How do you bind a surface where oily and charged groups sit side by side? This site, on a eukaryotic ACB domain-containing protein, mixes valines, a leucine and tyrosines with several lysines and a few acidic side chains. A binder has to cover the nonpolar carbon while leaving each charge either water or a partner.

Here is the target: MAQNFELAAEEVKSFVDKLNDQTKLQIYGLYKQATVGDVNIGKPGILDQKGRAKWDAWNANKGKSTEQAKTEYVQVVKANAPADIAKNL

And here is our starting design, a 63-residue minibinder: QEESKEEKEAKVMKKLSKFIAKVAAKTGKSEASLFAKFGEFDIDDLDGLSENDLFFVYMFYIA

Here is the predicted structure of the unmutated complex.
């Protein structure tokens, strides 16, 4: 599961244009949790709404292990991928 | 010694070109259109970004 993380991150580039904002934020937050760990910056100010949304998406995964975050990342990418891509994840 | 503007631009453009070639191949978008869109960013905002950082810029601001 977690070993497909790098494959999923590569494959999502081919269909990212078709994802809605909620899914993009979910993918970002899991990626940051998997590669950095718990959120390590302060929440952006109210005037930076896109930055706040990204921060919230990352913080929503606080406490997840690297392995769990990678597993969930692959699951989200797979669930949103075209069938020819999803079958390899 | 501090990196010149030209050296910084060359480094950024090399990494960006590799990323753009990959995205163009995967999506069918033209490399020229992708370069134009990334060209709207300040070079200092792109300096030091990894491939995955560039992907997030693409995902949130360009796609």
């Amino acid at each position: 599961m977690a070993q497909n993380f790098e494959l999923a991150a590569e494959e999502v580039k081919s269909f990212v244009d078709k994802l809605n904002d909620q899914t993009k934020l979910q993918i970002y937050g899991l990626y940051k949790q998997a590669t950095v760990g718990d959120v390590n910056i302060g929440k952006p100010g109210i005037l930076d709404q896109k930055g706040r949304a990204k921060w919230d998406a990352w913080n929503a995964n606080k406490g997840k292990s690297t392995e769990q975050a990678k597993t969930e990342y692959v699951q989200v990418v797979k669930a949103n991928a075209p069938a020819d891509i999803a079958k390899n994840l | 010694q501090e990196e010149s503007k030209e050296e910084k631009e060359a480094k950024v453009m090399k990494k960006l070109s590799k990323f753009i070639a990959k995205v163009a191949a995967k999506t069918g978008k033209s490399e020229a259109s992708l370069f134009a869109k990334f060209g709207e960013f300040d070079i200092d905002d792109l300096d030091g970004l990894s491939e995955n950082d560039l992907f997030f810029v693409y995902m949130f601001y360009i796609a």

All the structures and binding effects we discuss are computed, and none is measured. In the starting model, the binder lays its aromatic-rich helix 3 across the site, while lysines in and just after helix 1 form salt bridges with target E10 and D17. Every mutation is in the binder, and each variant is built on the running best and compared with it.

We begin with F60E. F60, on helix 3, rests against target K24, L25, Y28 and K54, and makes a backbone hydrogen bond to K50. The mutation is expected to weaken binding greatly. No reliable pose emerges, probably because a carboxylate cannot replace a ring against so much nonpolar surface, even with lysines nearby.

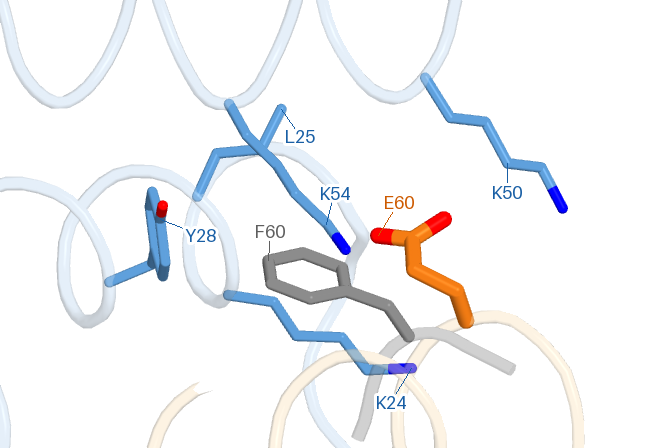
F60E, with the old side chain in gray, the new one in orange, and target K24, L25, Y28, K50 and K54 in blue. In every panel, a dashed line is a polar contact in that particular model; the text follows the consensus of the predictions, so the two can differ.

F19S changes a helix 1 residue that only grazes target K13. Applied to this binder, it is predicted to be highly detrimental to binding. The binder's placement becomes uncertain. So faint a contact hardly explains that; perhaps a nonpolar residue here supports the binder's own fold.

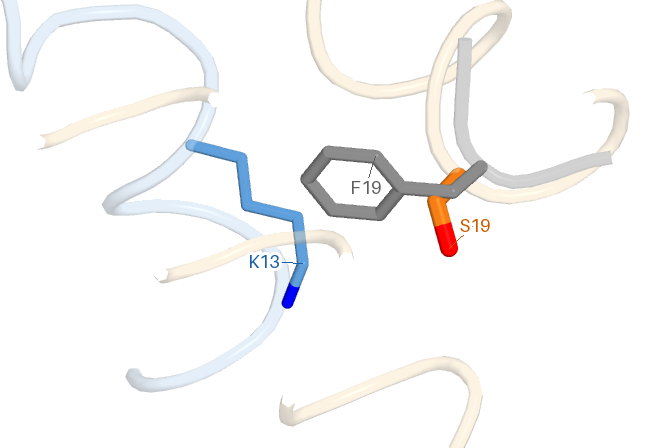
F19S, overlaid on the earlier pose beside target K13.

F55Y adds a hydroxyl to a helix 3 ring that sits against target V12, K13 and V16. Following this mutation, predicted binding is sharply reduced, with no dependable pose. The patch may have neither room nor a hydrogen-bonding partner for the hydroxyl.

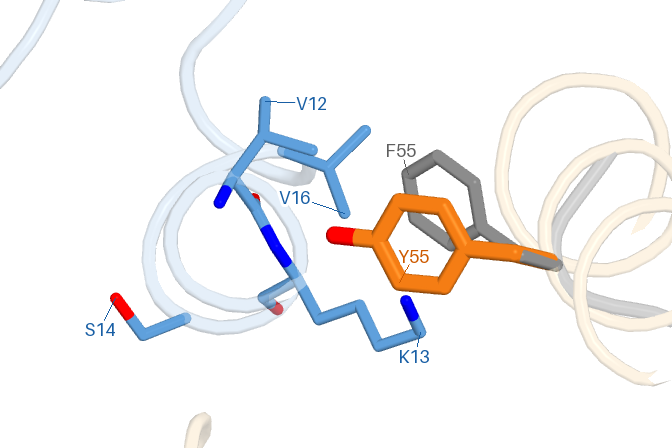
F55Y, overlaid on the earlier pose with target V12, K13, S14 and V16.

N52Q lengthens a helix 3 amide that packs against target Y31 and hydrogen bonds to it. It is expected to improve binding. Glutamine keeps the packing and moves its hydrogen bond to target K13, so the extra reach may be what helps. We carry N52Q forward.

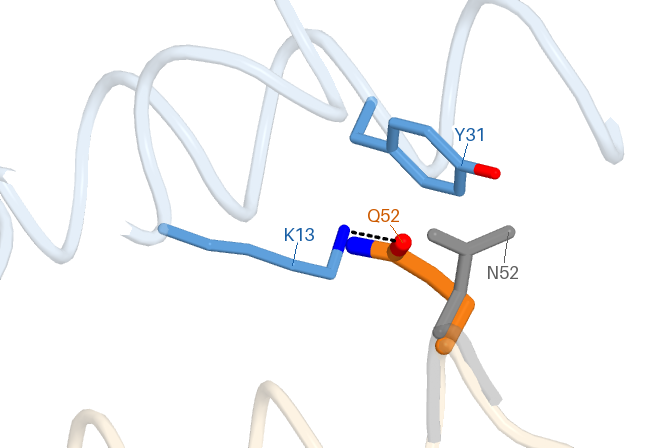
N52Q with target K13 and Y31.

F55H+F56L alters neighboring rings: F55, on target V12, K13 and V16, and F56, on target Y28 and Y31. The pair is predicted to be very damaging to binding, and no clear pose remains. Histidine adds polarity and leucine gives up a flat aromatic face; this variant cannot separate their effects.

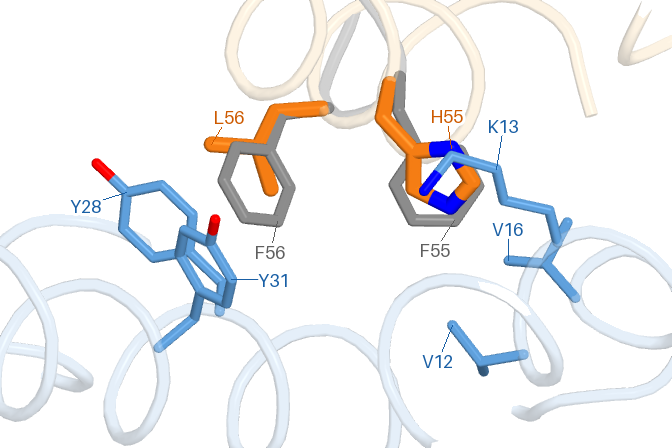
F55H+F56L, overlaid on the earlier pose with target V12, K13, V16, Y28 and Y31.

T27L replaces a helix 1 threonine that just brushes target K13. With it, modelled binding is enhanced, and T27L joins the running best. Leucine only lightly touches target K13, V16 and D17. Meanwhile, target E10 loses both its salt bridge with binder K22 and its unfavorable closeness to binder E51. Added nonpolar surface or eased repulsion could contribute, but the contacts don't settle it.

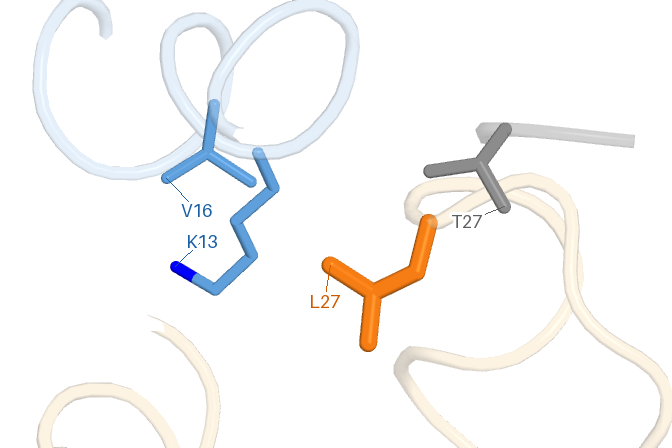
T27L with target K13 and V16.

F55I puts a branched aliphatic group where the ring meets target V12, K13 and V16. We expect much weaker binding, and the model finds no convincing arrangement. Since isoleucine is also oily, this position seems to depend on shape as well as hydrophobicity.

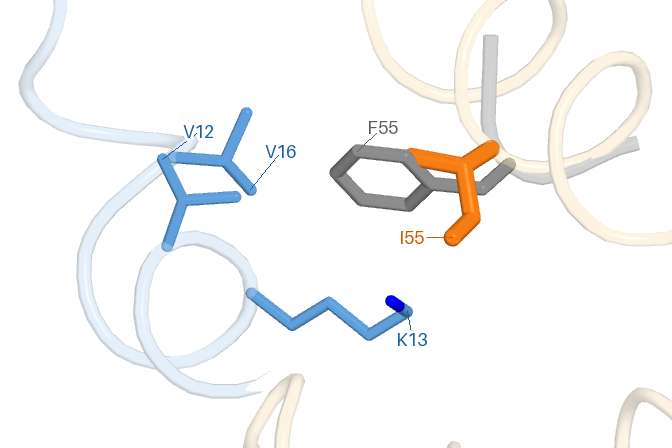
F55I, overlaid on the earlier pose with target V12, K13 and V16.

Q52V+F55L changes that same ring along with Q52, which in the running best now simply packs against target Y31. The combination is predicted to be strongly detrimental to binding. Valine still reaches Y31, but leucine keeps only K13, losing both target valines, and the salt bridge from binder K29 to target D17 disappears. Lost coverage at position 55 is a plausible cause, though neither mutation is tested alone.

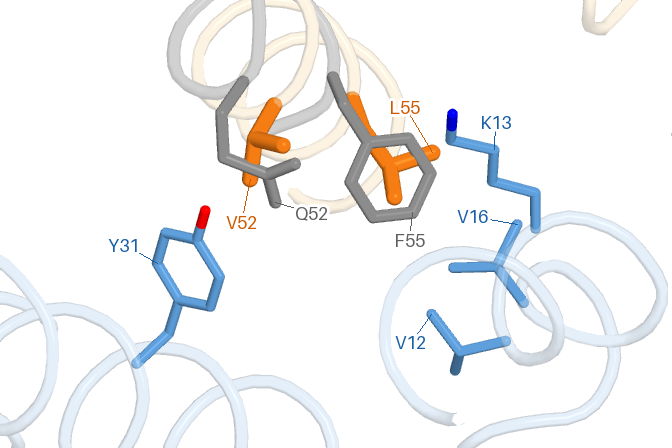
Q52V+F55L with target V12, K13, V16 and Y31.

Q52Y+F60Q puts a ring at the position facing target Y31, and an amide at the one facing K24, L25, Y28 and K54. Following these mutations, computed binding falls steeply, and the pose is unresolved. Losing the F60 ring would echo F60E, although the bulky tyrosine may also matter.

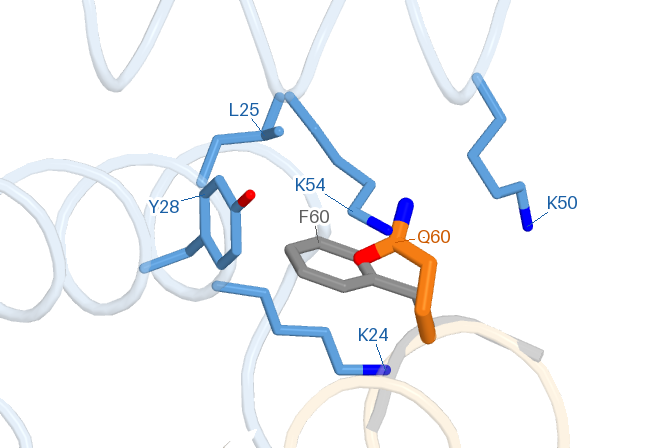
The F60Q part of the pair, overlaid on the earlier pose with target K24, L25, Y28, K50 and K54.

Y58W enlarges a helix 3 residue that lies against target V16 and D17 and hydrogen bonds to D17. It is expected to weaken binding. Tryptophan retains only V16. Binder K29 also loses its salt bridge to D17, and binder M59 its backbone hydrogen bond to target K24. Tyrosine seems to suit this boundary, offering a ring to the valine and a hydroxyl to the aspartate.

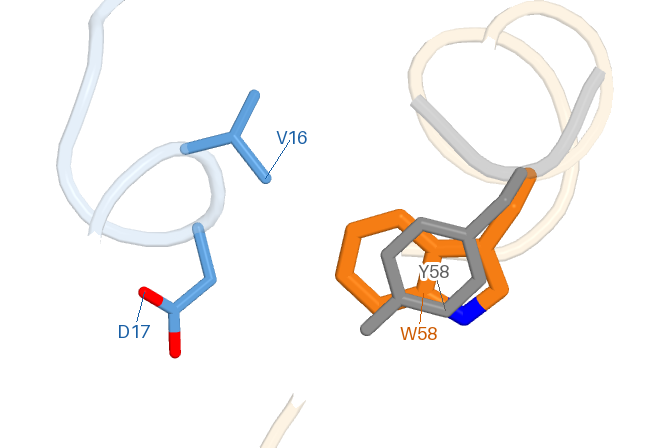
Y58W with target V16 and D17.

Now take F56L alone, at the ring that meets target Y28 and Y31. It is predicted to be severely detrimental to binding, leaving no trustworthy pose. So this mutation does harm even without F55H, probably because leucine cannot match a broad aromatic face against the tyrosines.

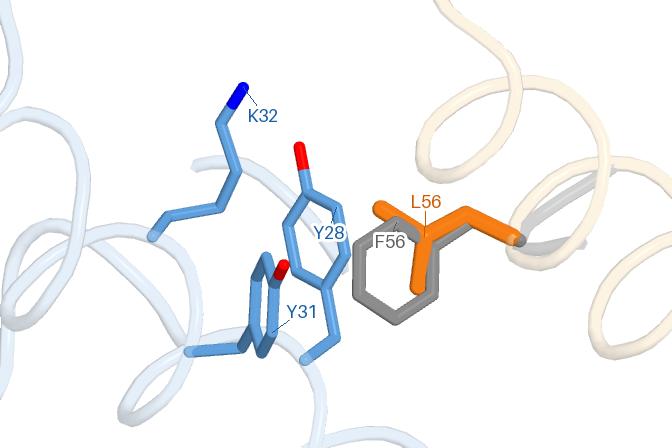
F56L, overlaid on the earlier pose with target Y28, Y31 and K32.

V23P+F56A changes that ring together with V23, a helix 1 residue touching target K13. Predicted binding is greatly reduced, and the binder has no settled position. Alanine removes the ring and proline tends to disrupt helices, so either could be responsible.

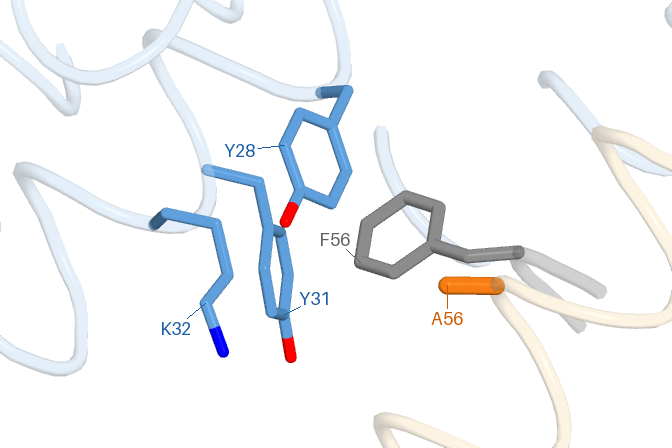
The F56A part of the pair, overlaid on the earlier pose with target Y28, Y31 and K32.

F60E+A63H revisits the ring among target K24, L25, Y28 and K54, and changes the binder's terminal alanine, which skims target D17 and K24. The pair is expected to weaken binding drastically. Again there is no reliable pose. F60E alone behaves similarly, and histidine shows no sign of compensating.

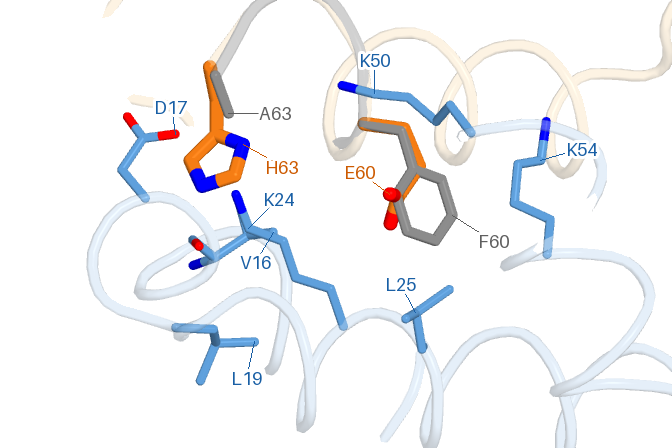
F60E+A63H, overlaid on the earlier pose with target residues including D17, K24, L25 and K54.

L27W places a large ring where leucine lightly contacts target K13, V16 and D17. On this binder, it is predicted to be detrimental to binding, even though tryptophan gains a hydrogen bond to the K13 backbone. With leucine ahead of both threonine and tryptophan, a medium-sized nonpolar group seems to fit best.

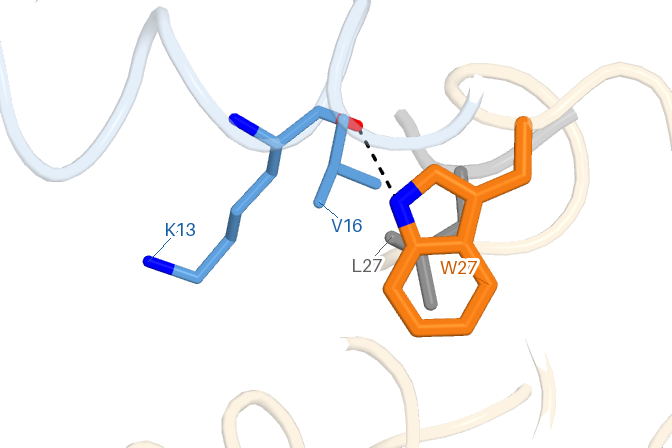
L27W with target K13 and V16.

I20V trims a helix 1 residue that has no persistent contact with the target. Following this mutation, modelled binding is essentially unaltered. Valine makes no lasting contact either, and the binder presumably tolerates the small change. The running best keeps I20.

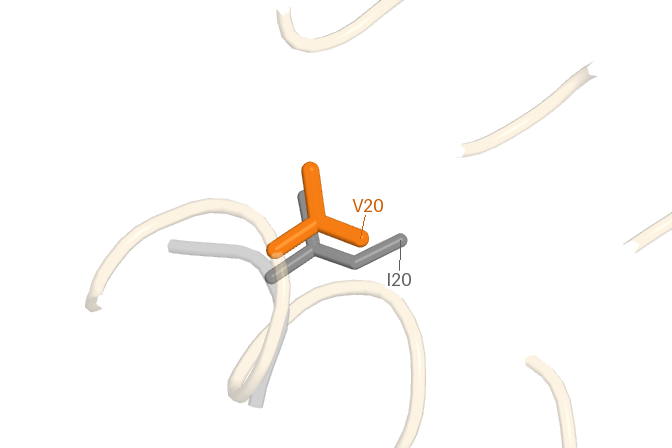
I20V, with no target residue near enough to be drawn.

F19L+V23L changes two helix 1 residues: F19, by now without steady target contact, and V23, which leans on target K13. The pair is expected to improve binding, and we carry both forward. Both leucines pack against K13, binder K22 regains its salt bridge with target E10, and binder L27 settles onto target S14 and V16. Helix 1 appears to seat more snugly, though we cannot credit either mutation alone.

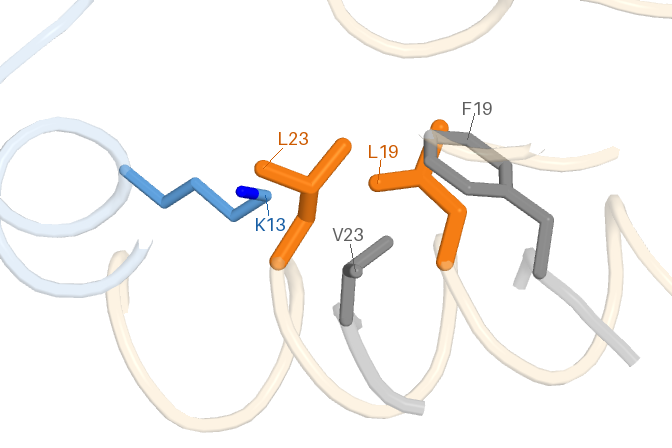
F19L+V23L with target K13.

F56Y+F60N adds a hydroxyl to the ring on target Y28 and Y31, and substitutes a small amide for the ring on K24, L25, Y28 and K54. It is predicted to be very harmful to binding, with no well-defined complex. That fits the other losses of F60, but leaves open whether tyrosine alone is tolerated at position 56.

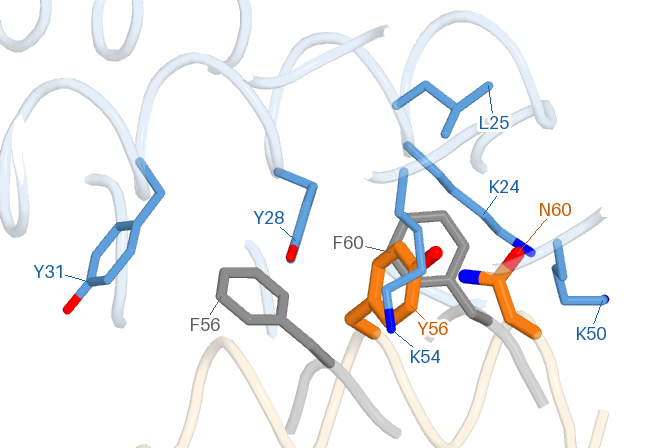
F56Y+F60N, overlaid on the earlier pose with target K24, L25, Y28, Y31, K50 and K54.

F55Q offers a flexible amide in place of the ring on target V12, K13 and V16. Following it, computed binding is heavily reduced, and no credible pose appears. Glutamine probably supplies neither the shape nor the nonpolar surface that phenylalanine brings.

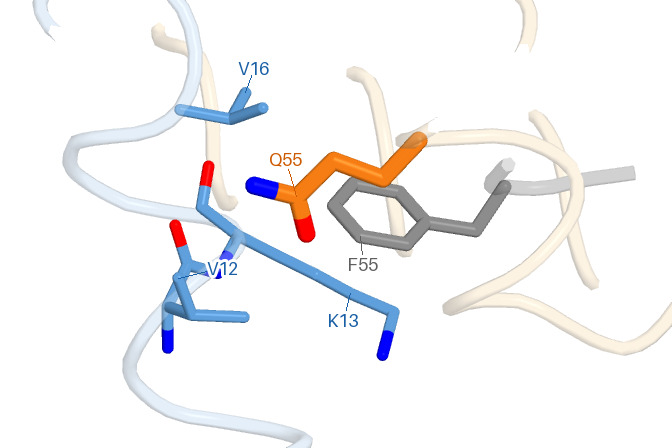
F55Q, overlaid on the earlier pose with target V12, K13 and V16.

The best design overall carries F19L+V23L+T27L+N52Q. It is predicted to bind far better than the start, with a confidently modelled interface.

Here is its sequence: QEESKEEKEAKVMKKLSKLIAKLAAKLGKSEASLFAKFGEFDIDDLDGLSEQDLFFVYMFYIA

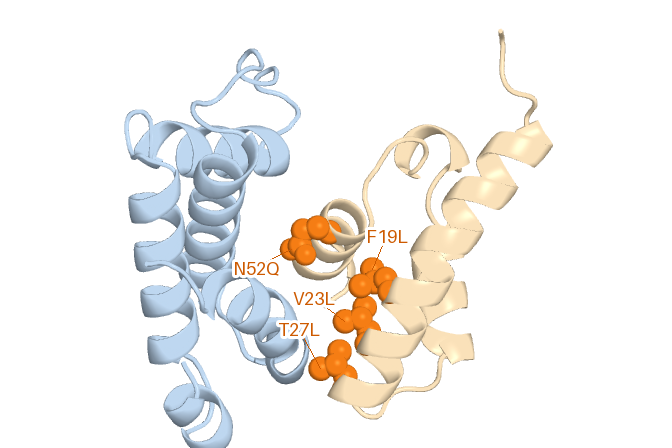
The whole final complex, with the target in pale blue, the binder in pale orange, and side chains that differ from the start as orange spheres.

So what does this target want from a binder? The predictions favor three phenylalanines on helix 3: F55 against target V12, K13 and V16, F56 against Y28 and Y31, and F60 among K24, L25, Y28 and K54. Beside them, they prefer tyrosine to tryptophan at binder position 58, facing target D17, and glutamine to asparagine at 52, facing target Y31, although the glutamine's hydrogen bond does not persist. Binder M59 and Y61 add packing but are never varied.

On helix 1, the predictions favor leucine at 27 and the leucine pair at 19 and 23, covering the target from K13 to D17, with binder K22 and K29 pairing with target E10 and D17. They disfavor serine at 19, tryptophan at 27, and every variant tried that replaces one of the three phenylalanines, even with something as similar as tyrosine at 55 or leucine at 56. And they caution against choosing an acid just because lysines are near: lysine also has a long hydrocarbon stem, and the favored design meets target K13, K24 and K54 with nonpolar side chains.